Engineer: The target is the YqcC-like domain-containing protein from Enterobacterales.

Target sequence: MSEYAEVRQHLLRIEQQLDSLDLSQECAPDAQAFESQEPFCVDTMSPEQWLQWILLPRMFALIDSSAPLPRRFAIAPYFEMAFKERLLEVQPLIVLLQELDSMLNQEDAN

Starting binder sequence: SNQILTPEQEALLEEAEAKGIAENKADGKDAELVDWRLKVVKPGTMYFKLFFEYKGEIYAFVALIVGGKIVASLRYTPEEIEEEGLN

Predicted structure:
Amino acid sequence: MSEYAEVRQHLLRIEQQLDSLDLSQECAPDAQAFESQEPFCVDTMSPEQWLQWILLPRMFALIDSSAPLPRRFAIAPYFEMAFKERLLEVQPLIVLLQELDSMLNQEDAN
Amino acid sequence: SNQILTPEQEALLEEAEAKGIAENKADGKDAELVDWRLKVVKPGTMYFKLFFEYKGEIYAFVALIVGGKIVASLRYTPEEIEEEGLN
């Protein structure tokens, strides 16, 4: 299986977990939220909103266009911090994010 | 940057620099830190932007800090810096 195919499959699993955990939204945030100039849209979006409306669409678009995937990023601890009161419940999502971080790094980044 | 940092922020900068150096080396870039900026977005949430130079090109490393810990990071190539407007 190609790297693109493996990453796509992983992103779909992440989407499914967001939905099953009731963390996904049917409607996008207001347009102003997408105009954030801050990393992770940290001033206008929660981590789960950024994942759903920024990261996942961008990753799917890169895969669909055969564009280079981002390398050298780490995001799983951000969600661990955001969901510290419900870690056992959201553990399946956290594991998938840790695996995504590992897949997109050339070496041990986590 | 000419910003004055607290001792805690200085420690976080050193940690972010070490991580940025490691990520650049993983990409074959023995780059040197040439600038950095800290922005406090709200109480308990801040980030560093670190700028590294390798053979005349700038690479960036952004480290998000929540609750006194680096919780997320992104590395930018020179092309991505231009696309994202990180200057």

All structures and effects discussed here are model predictions, untested by experiment.

What does Leu64Val + Ala72Trp do to the binder?

Analyst: Predicted affinity decreases sharply. Leu64 touches target Phe40, Val42 and Tyr78, whereas valine reaches only Pro39. Trp72 trades target Tyr78 for Pro39, and binder Val71 and Ser73 lose their backbone hydrogen bonds to the target. The bulky ring may pry that strand away, though either change could be responsible.

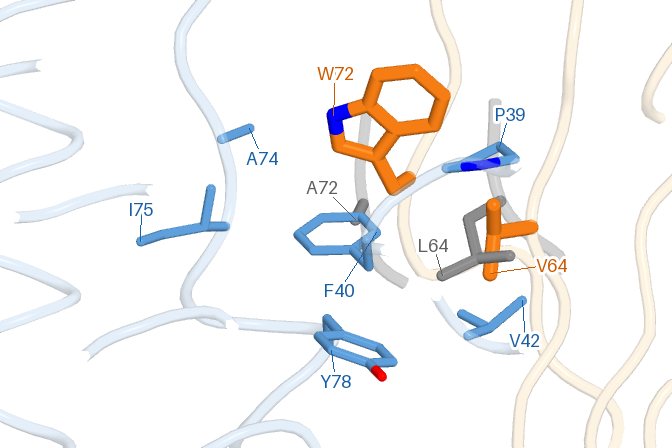
Leu64Val + Ala72Trp near target Pro39, Phe40 and Tyr78, with old side chains gray, new ones orange and target residues blue. The close-ups each come from a single predicted structure, whose polar contacts are dashed; the discussion ignores those that don't recur across predictions.

Engineer: What about Lys42Ile + Val71Ile?

Analyst: A large predicted loss. Lys42 only grazes target Val42, but Val71 sits against target Pro77, Tyr78 and Met81, where room may be limited. This candidate cannot be placed reliably on the target, so the cause stays open.

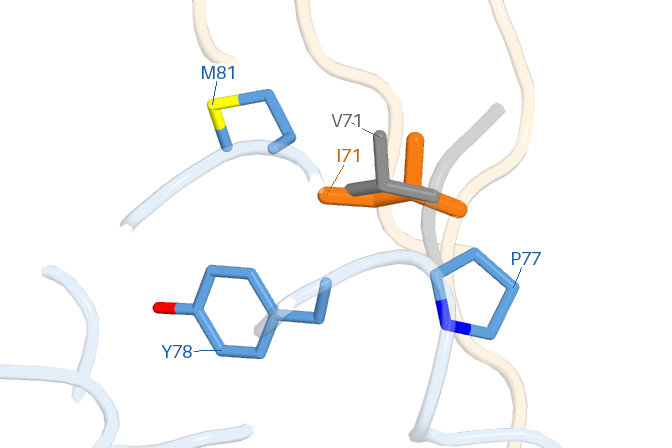
Val71Ile beside target Pro77, Tyr78 and Met81.

Engineer: And Val62Ile + Gly67Glu?

Analyst: Predicted affinity increases, making this the current lead. Ile62, on the third strand, keeps valine's contact with target Pro39. In the following loop, glycine has no lasting partner, while Glu67 lies against target Met81 and forms a salt bridge with Lys84. Binder Lys69 also reaches target Met81. The new charge pair plausibly helps, but neither change is isolated.

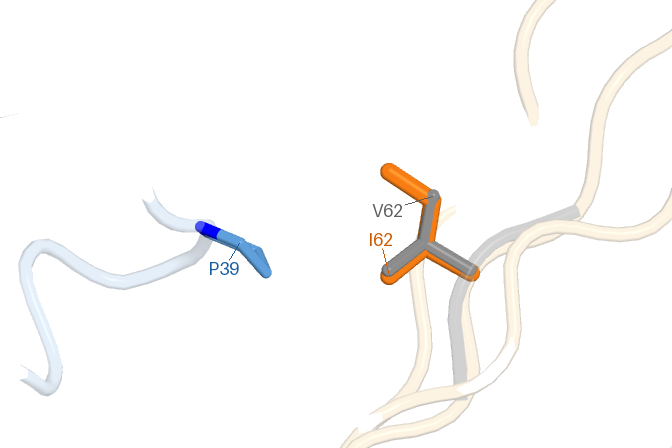
Val62Ile beside target Pro39.

Engineer: With those carried forward, how does Asn24Leu + Val41Thr fare?

Analyst: It underperforms badly in silico. Position 24, in the first helix, has no stable target contact either way. On the first strand, the more polar Thr41 keeps target Val42 but lets go of Asp43. Binder Glu23 also loses its salt bridge to target Arg72, and binder Arg75 approaches that like charge, so the harm may be partly indirect.

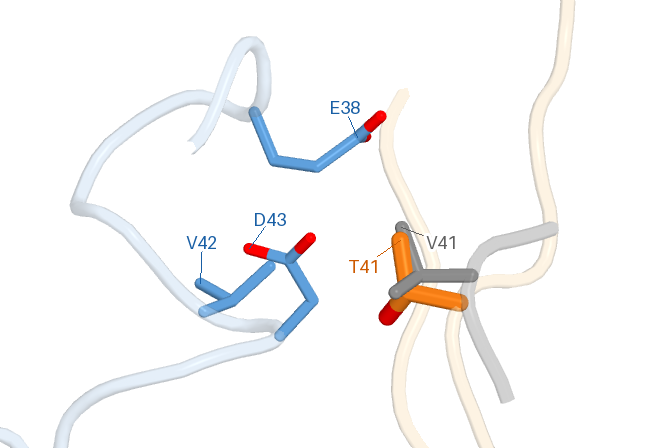
Val41Thr near target Glu38, Val42 and Asp43.

Engineer: What happens with Leu64Phe + Leu74Val?

Analyst: The pair is predicted to be very harmful. Phe64 retains leucine's partners and adds target Pro39. On the fourth strand, Val74 gives up target Phe40 and Phe73 and only brushes Arg72. Crowding at 64, lost hydrophobic packing at 74, or both could explain it.

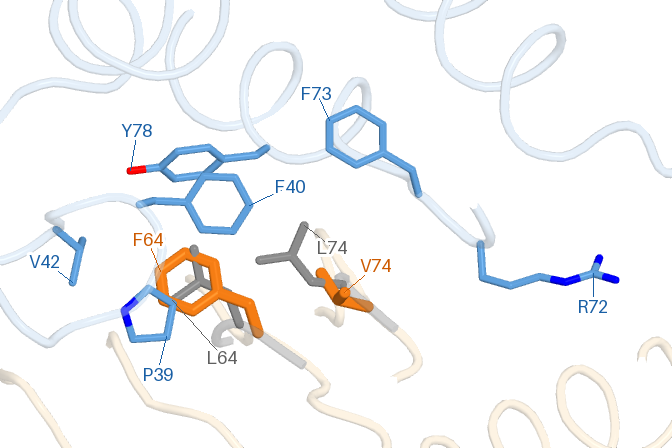
Leu64Phe + Leu74Val among target Pro39, Phe40, Phe73 and Tyr78.

Engineer: How about Glu23Lys + Leu64Glu?

Analyst: Predicted affinity decreases greatly. Lys23 hydrogen-bonds to target Asn105 but forfeits the salt bridge with Arg72. Glu64 hydrogen-bonds to target Tyr78 but loses Val42. Burying a carboxylate beside the target's aromatic rings is probably costly, although the charge reversal may contribute.

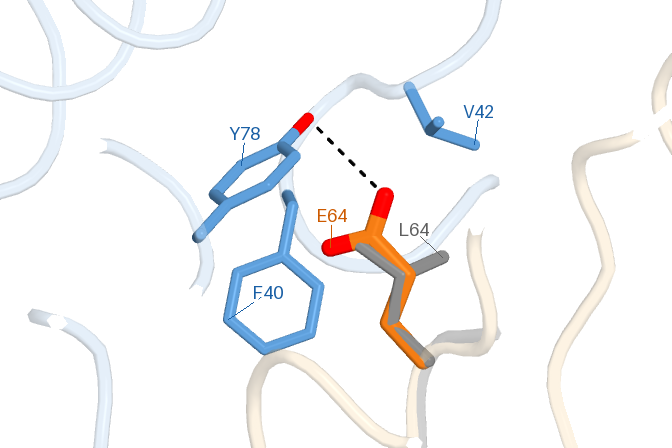
Leu64Glu near target Phe40, Val42 and Tyr78.

Engineer: And the charge reversals Lys42Asp + Glu67Lys?

Analyst: They bring a predicted loss. Asp42 drops a faint contact with target Val42. Lys67 still touches target Met81 but cannot pair with Lys84, which fits the idea that an acid is useful in this binder loop.

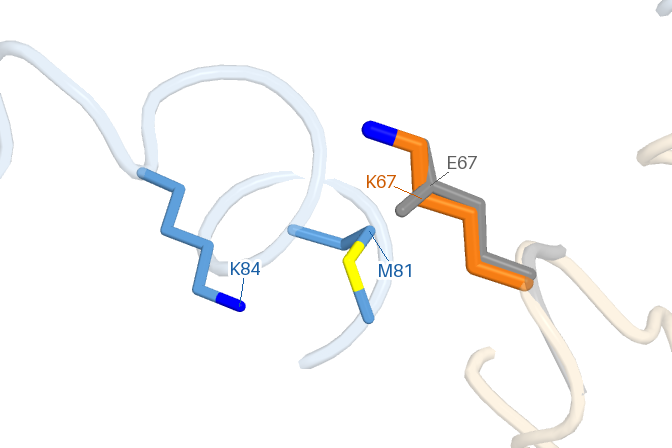
Glu67Lys beside target Met81 and Lys84.

Engineer: What does Ser73Ala + Arg75Lys do?

Analyst: It underperforms the current lead by a wide margin in silico. Ser73 and Arg75 tie the fourth strand to the target through backbone hydrogen bonds with its Ala74 and Arg72. Both bonds disappear, and Lys75 sits near the positive charge of target Arg72. Since the new residues have the same backbone groups, the strand has probably shifted.

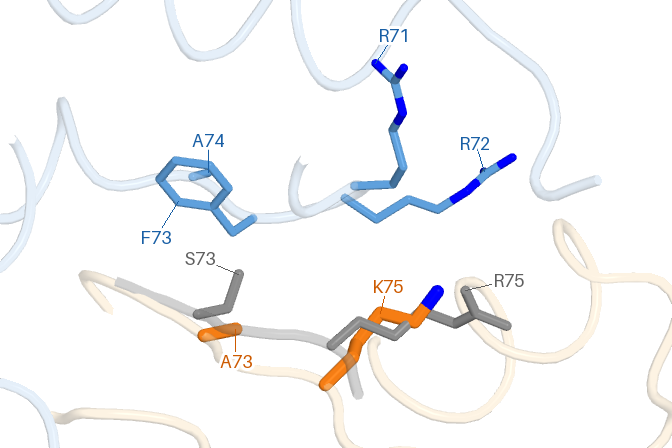
Ser73Ala + Arg75Lys along target Arg72, Phe73 and Ala74.

Engineer: What about Glu23Ala + Arg75Leu?

Analyst: A predicted gain, and this candidate becomes the current lead. Both positions still touch target Arg72, and Leu75 preserves the backbone hydrogen bond. The salt bridge from position 23 goes, but binder Asp27 now supplies one, and the backbone of binder Ala26 hydrogen-bonds to the same arginine. Removing a neighboring positive charge may let it settle better, even though binder Leu74 loses target Phe40.

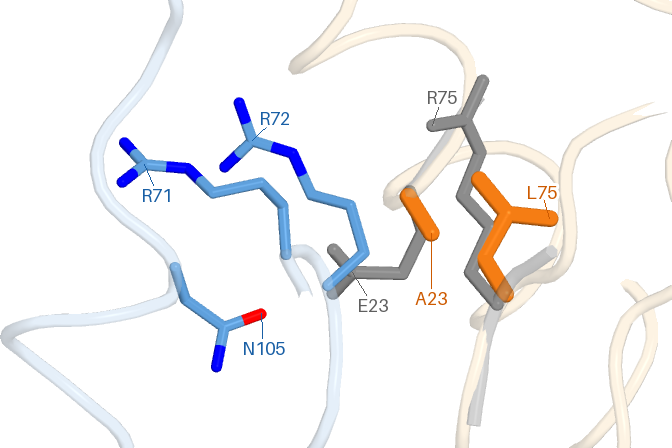
Glu23Ala + Arg75Leu near target Arg71, Arg72 and Asn105.

Engineer: Building on that, how does Val41Trp + Lys42Trp fare?

Analyst: Predicted affinity decreases steeply. Trp41 keeps valine's partners and adds a hydrogen bond to target Glu38. Trp42, however, loses the hydrogen bond that lysine makes to the backbone of target Val42 in the current lead, and binder Thr45 leaves that residue too. Two large adjacent rings may fit poorly here.

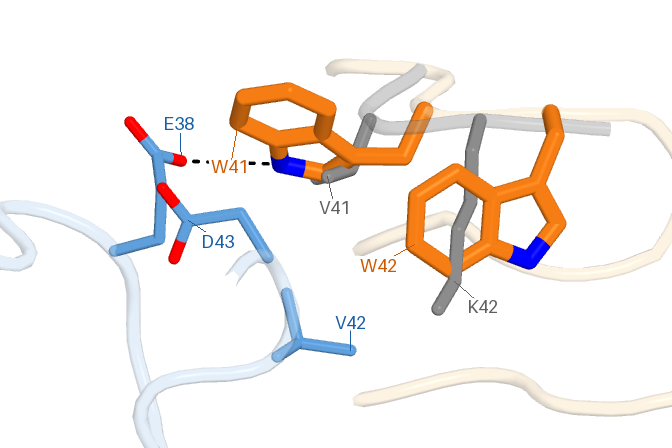
Val41Trp + Lys42Trp beside target Glu38, Val42 and Asp43.

Engineer: And Asp27Gln + Lys39Tyr?

Analyst: That is predicted to be harmful. Gln27 still touches target Arg72 but has no charge to pair with it, while Tyr39 loses lysine's packing and salt bridge with target Glu38. Charge complementarity probably matters at one site or both.

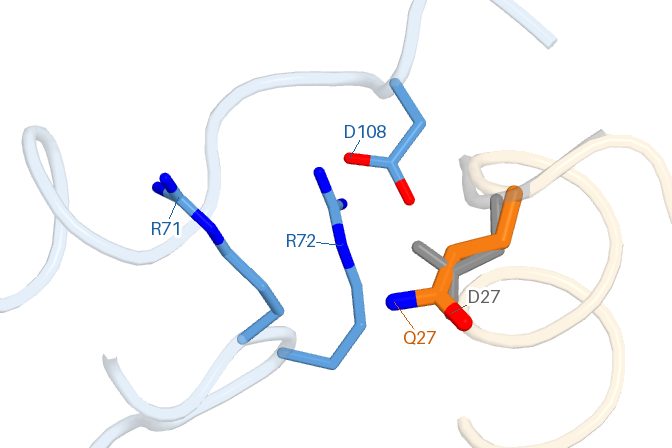
Asp27Gln near target Arg71, Arg72 and Asp108.

Engineer: What comes of Ala23Leu + Leu74Ala?

Analyst: It is predicted to be harmless, with no real gain, so the current lead stays. Leu23 touches target Arg72 as alanine does, and Ala74 still reaches target Phe73. Side-chain size seems to matter little at these positions in this design.

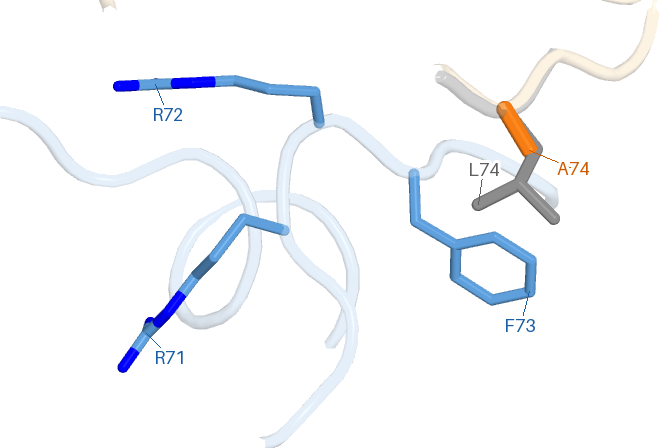
Leu74Ala near target Arg71, Arg72 and Phe73.

Engineer: How does Lys39Glu + Val71Gln compare?

Analyst: It underperforms in silico. Glu39 loses the salt bridge with target Glu38, as expected for two acids. Gln71 keeps the backbone bond to target Tyr78 but loses Pro77, and binder Lys69 leaves target Met81. Either the missing charge pair or poorer nonpolar packing could account for it.

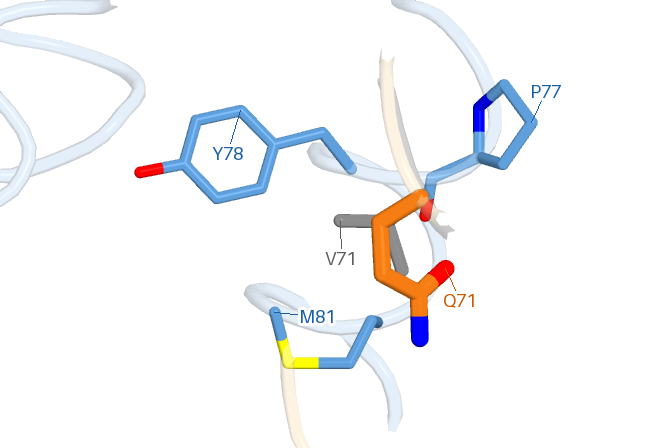
Val71Gln beside target Pro77, Tyr78 and Met81.

Engineer: What about Val66Phe + Ala72Met?

Analyst: Predicted affinity decreases. Phe66 adds target Tyr78 to its contact with Met81, and Met72 extends beyond target Phe40 to Trp50, Ile75 and Tyr78. Binder Glu67 does slip off target Met81, but the mostly richer contacts do not explain the result.

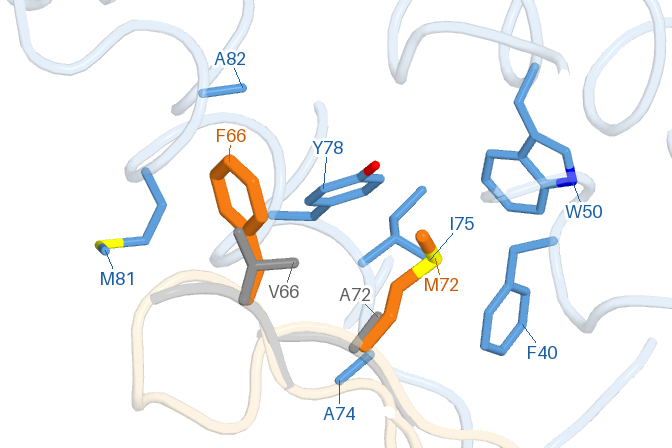
Val66Phe + Ala72Met among target Phe40, Trp50, Ile75, Tyr78 and Met81.

Engineer: And Glu67Met + Val71Ser?

Analyst: The result is a predicted loss. Met67 holds neither target Lys84 nor Met81. Ser71 keeps target Pro77 and Tyr78, including the backbone bond, but both it and binder Val66 lose target Met81. Uncovering that methionine and removing the salt bridge are both plausible costs.

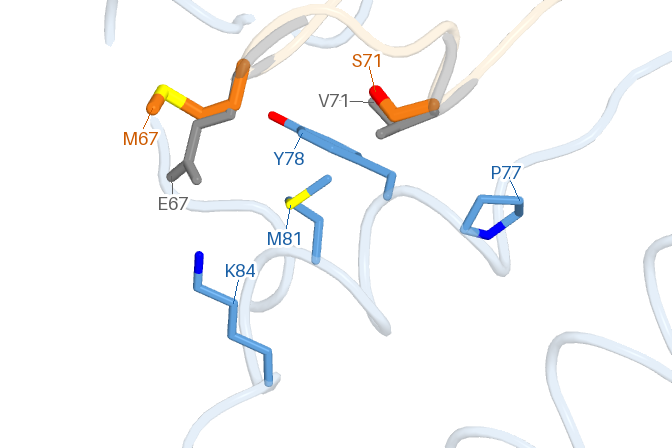
Glu67Met + Val71Ser near target Pro77, Tyr78, Met81 and Lys84.

Engineer: What does Val71Trp + Leu75Glu do?

Analyst: It is predicted to be severely harmful. In the current lead, these fourth-strand residues make backbone bonds with target Tyr78 and Arg72. No dependable bound arrangement emerges after the changes, so crowding by tryptophan is only a guess.

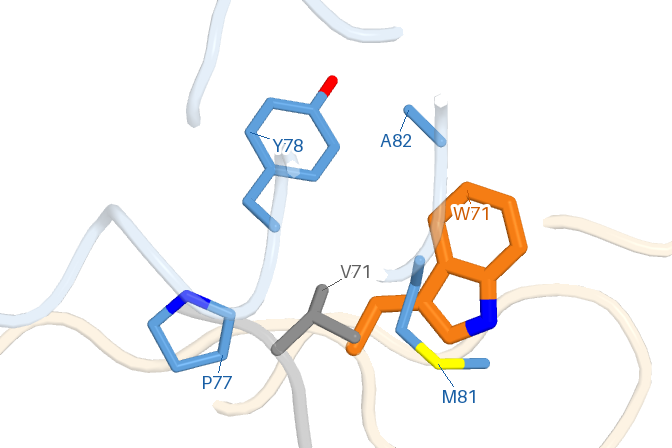
Val71Trp beside target Pro77, Tyr78, Met81 and Ala82.

Engineer: How about Lys69Glu + Leu74Val?

Analyst: Predicted affinity is essentially unchanged, and the changes are not carried forward. Position 69 touches target Met81 with either charge, and Val74 keeps target Phe73. This casts suspicion on Leu64Phe in the earlier Leu74Val pairing, although Leu74 there also has a contact with target Phe40 to lose.

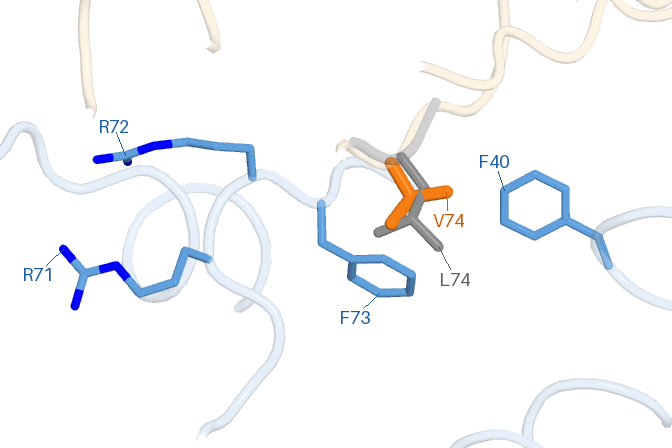
Leu74Val near target Phe40, Arg72 and Phe73.

Engineer: What happens with Asp27Glu + Tyr47Met?

Analyst: There is a large predicted loss. Glu27 reproduces aspartate's contacts, including the salt bridge with target Arg72. On the second strand, Met47 keeps target Pro39 but loses tyrosine's hydrogen bond to Glu38. That bond is a reasonable suspect, though binder Ala26 also loses its hydrogen bond to target Arg72, and binder Thr45 parts from target Val42.

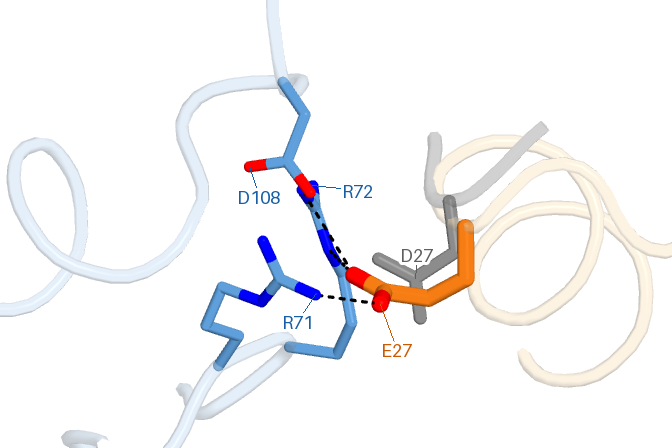
Asp27Glu near target Arg71, Arg72 and Asp108.

Engineer: And Leu64Met + Ala72Leu?

Analyst: This candidate underperforms heavily in silico. Met64 has the same partners as leucine, and Leu72 adds target Ile75 and Tyr78 to Phe40. Apart from binder Val41 losing target Asp43, the contacts offer little explanation. Every enlargement of Ala72 accompanies a predicted loss, suggesting limited room, but each comes with a second change.

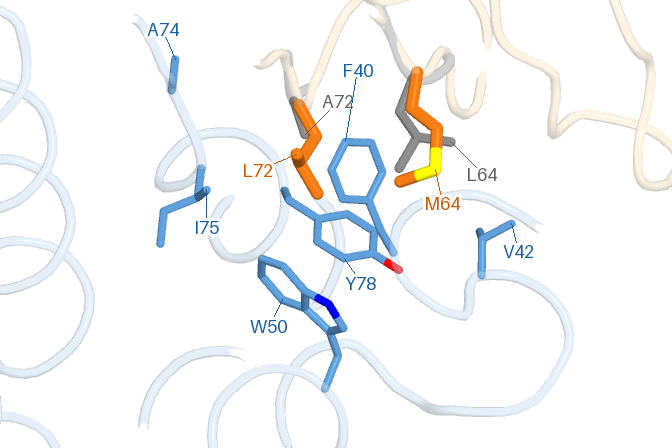
Leu64Met + Ala72Leu among target Phe40, Val42, Ile75 and Tyr78.

Engineer: Which design ranks highest overall?

Analyst: The one carrying Glu23Ala + Val62Ile + Gly67Glu + Arg75Leu. It far outperforms the starting binder in silico, and its interface is predicted with confidence.

Final binder sequence: SNQILTPEQEALLEEAEAKGIAANKADGKDAELVDWRLKVVKPGTMYFKLFFEYKGEIYAFIALIVEGKIVASLLYTPEEIEEEGLN

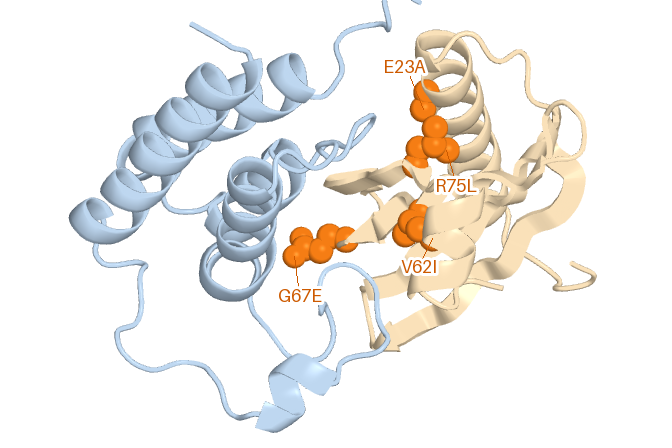
The whole final complex, with the target pale blue, the binder pale orange and side chains that differ from the start as orange spheres.

Engineer: So what does this target want from a binder?

Analyst: The changes all come in pairs, so preferences at single positions are inferences. The predictions favor a binder strand whose backbone, at positions 71, 73 and 75, hydrogen-bonds to target Tyr78, Ala74 and Arg72. Around it they favor modestly sized nonpolar side chains: Leu64 against target Phe40, Val42 and Tyr78, Val71 against target Pro77, Tyr78 and Met81, a small Ala72 against target Phe40, and Ile62 against target Pro39.

At the edges, they favor complementary charges, with Lys39 facing target Glu38, Glu67 facing target Lys84, and Asp27 facing target Arg72 alongside an uncharged Leu75. They also favor keeping Ser73, Tyr47 for its hydrogen bond to target Glu38, and Val41 and Lys42 against target Val42. Binder positions 23, 69 and 74 look more tolerant in the final design.

The predictions argue against extra bulk at binder positions 41, 42, 71 and 72, replacing Leu64, putting a polar side chain at 71, and removing the charge pairs at the edges. Touching more of the target does not by itself raise predicted affinity, and a close fit that preserves the backbone pairing appears to matter more.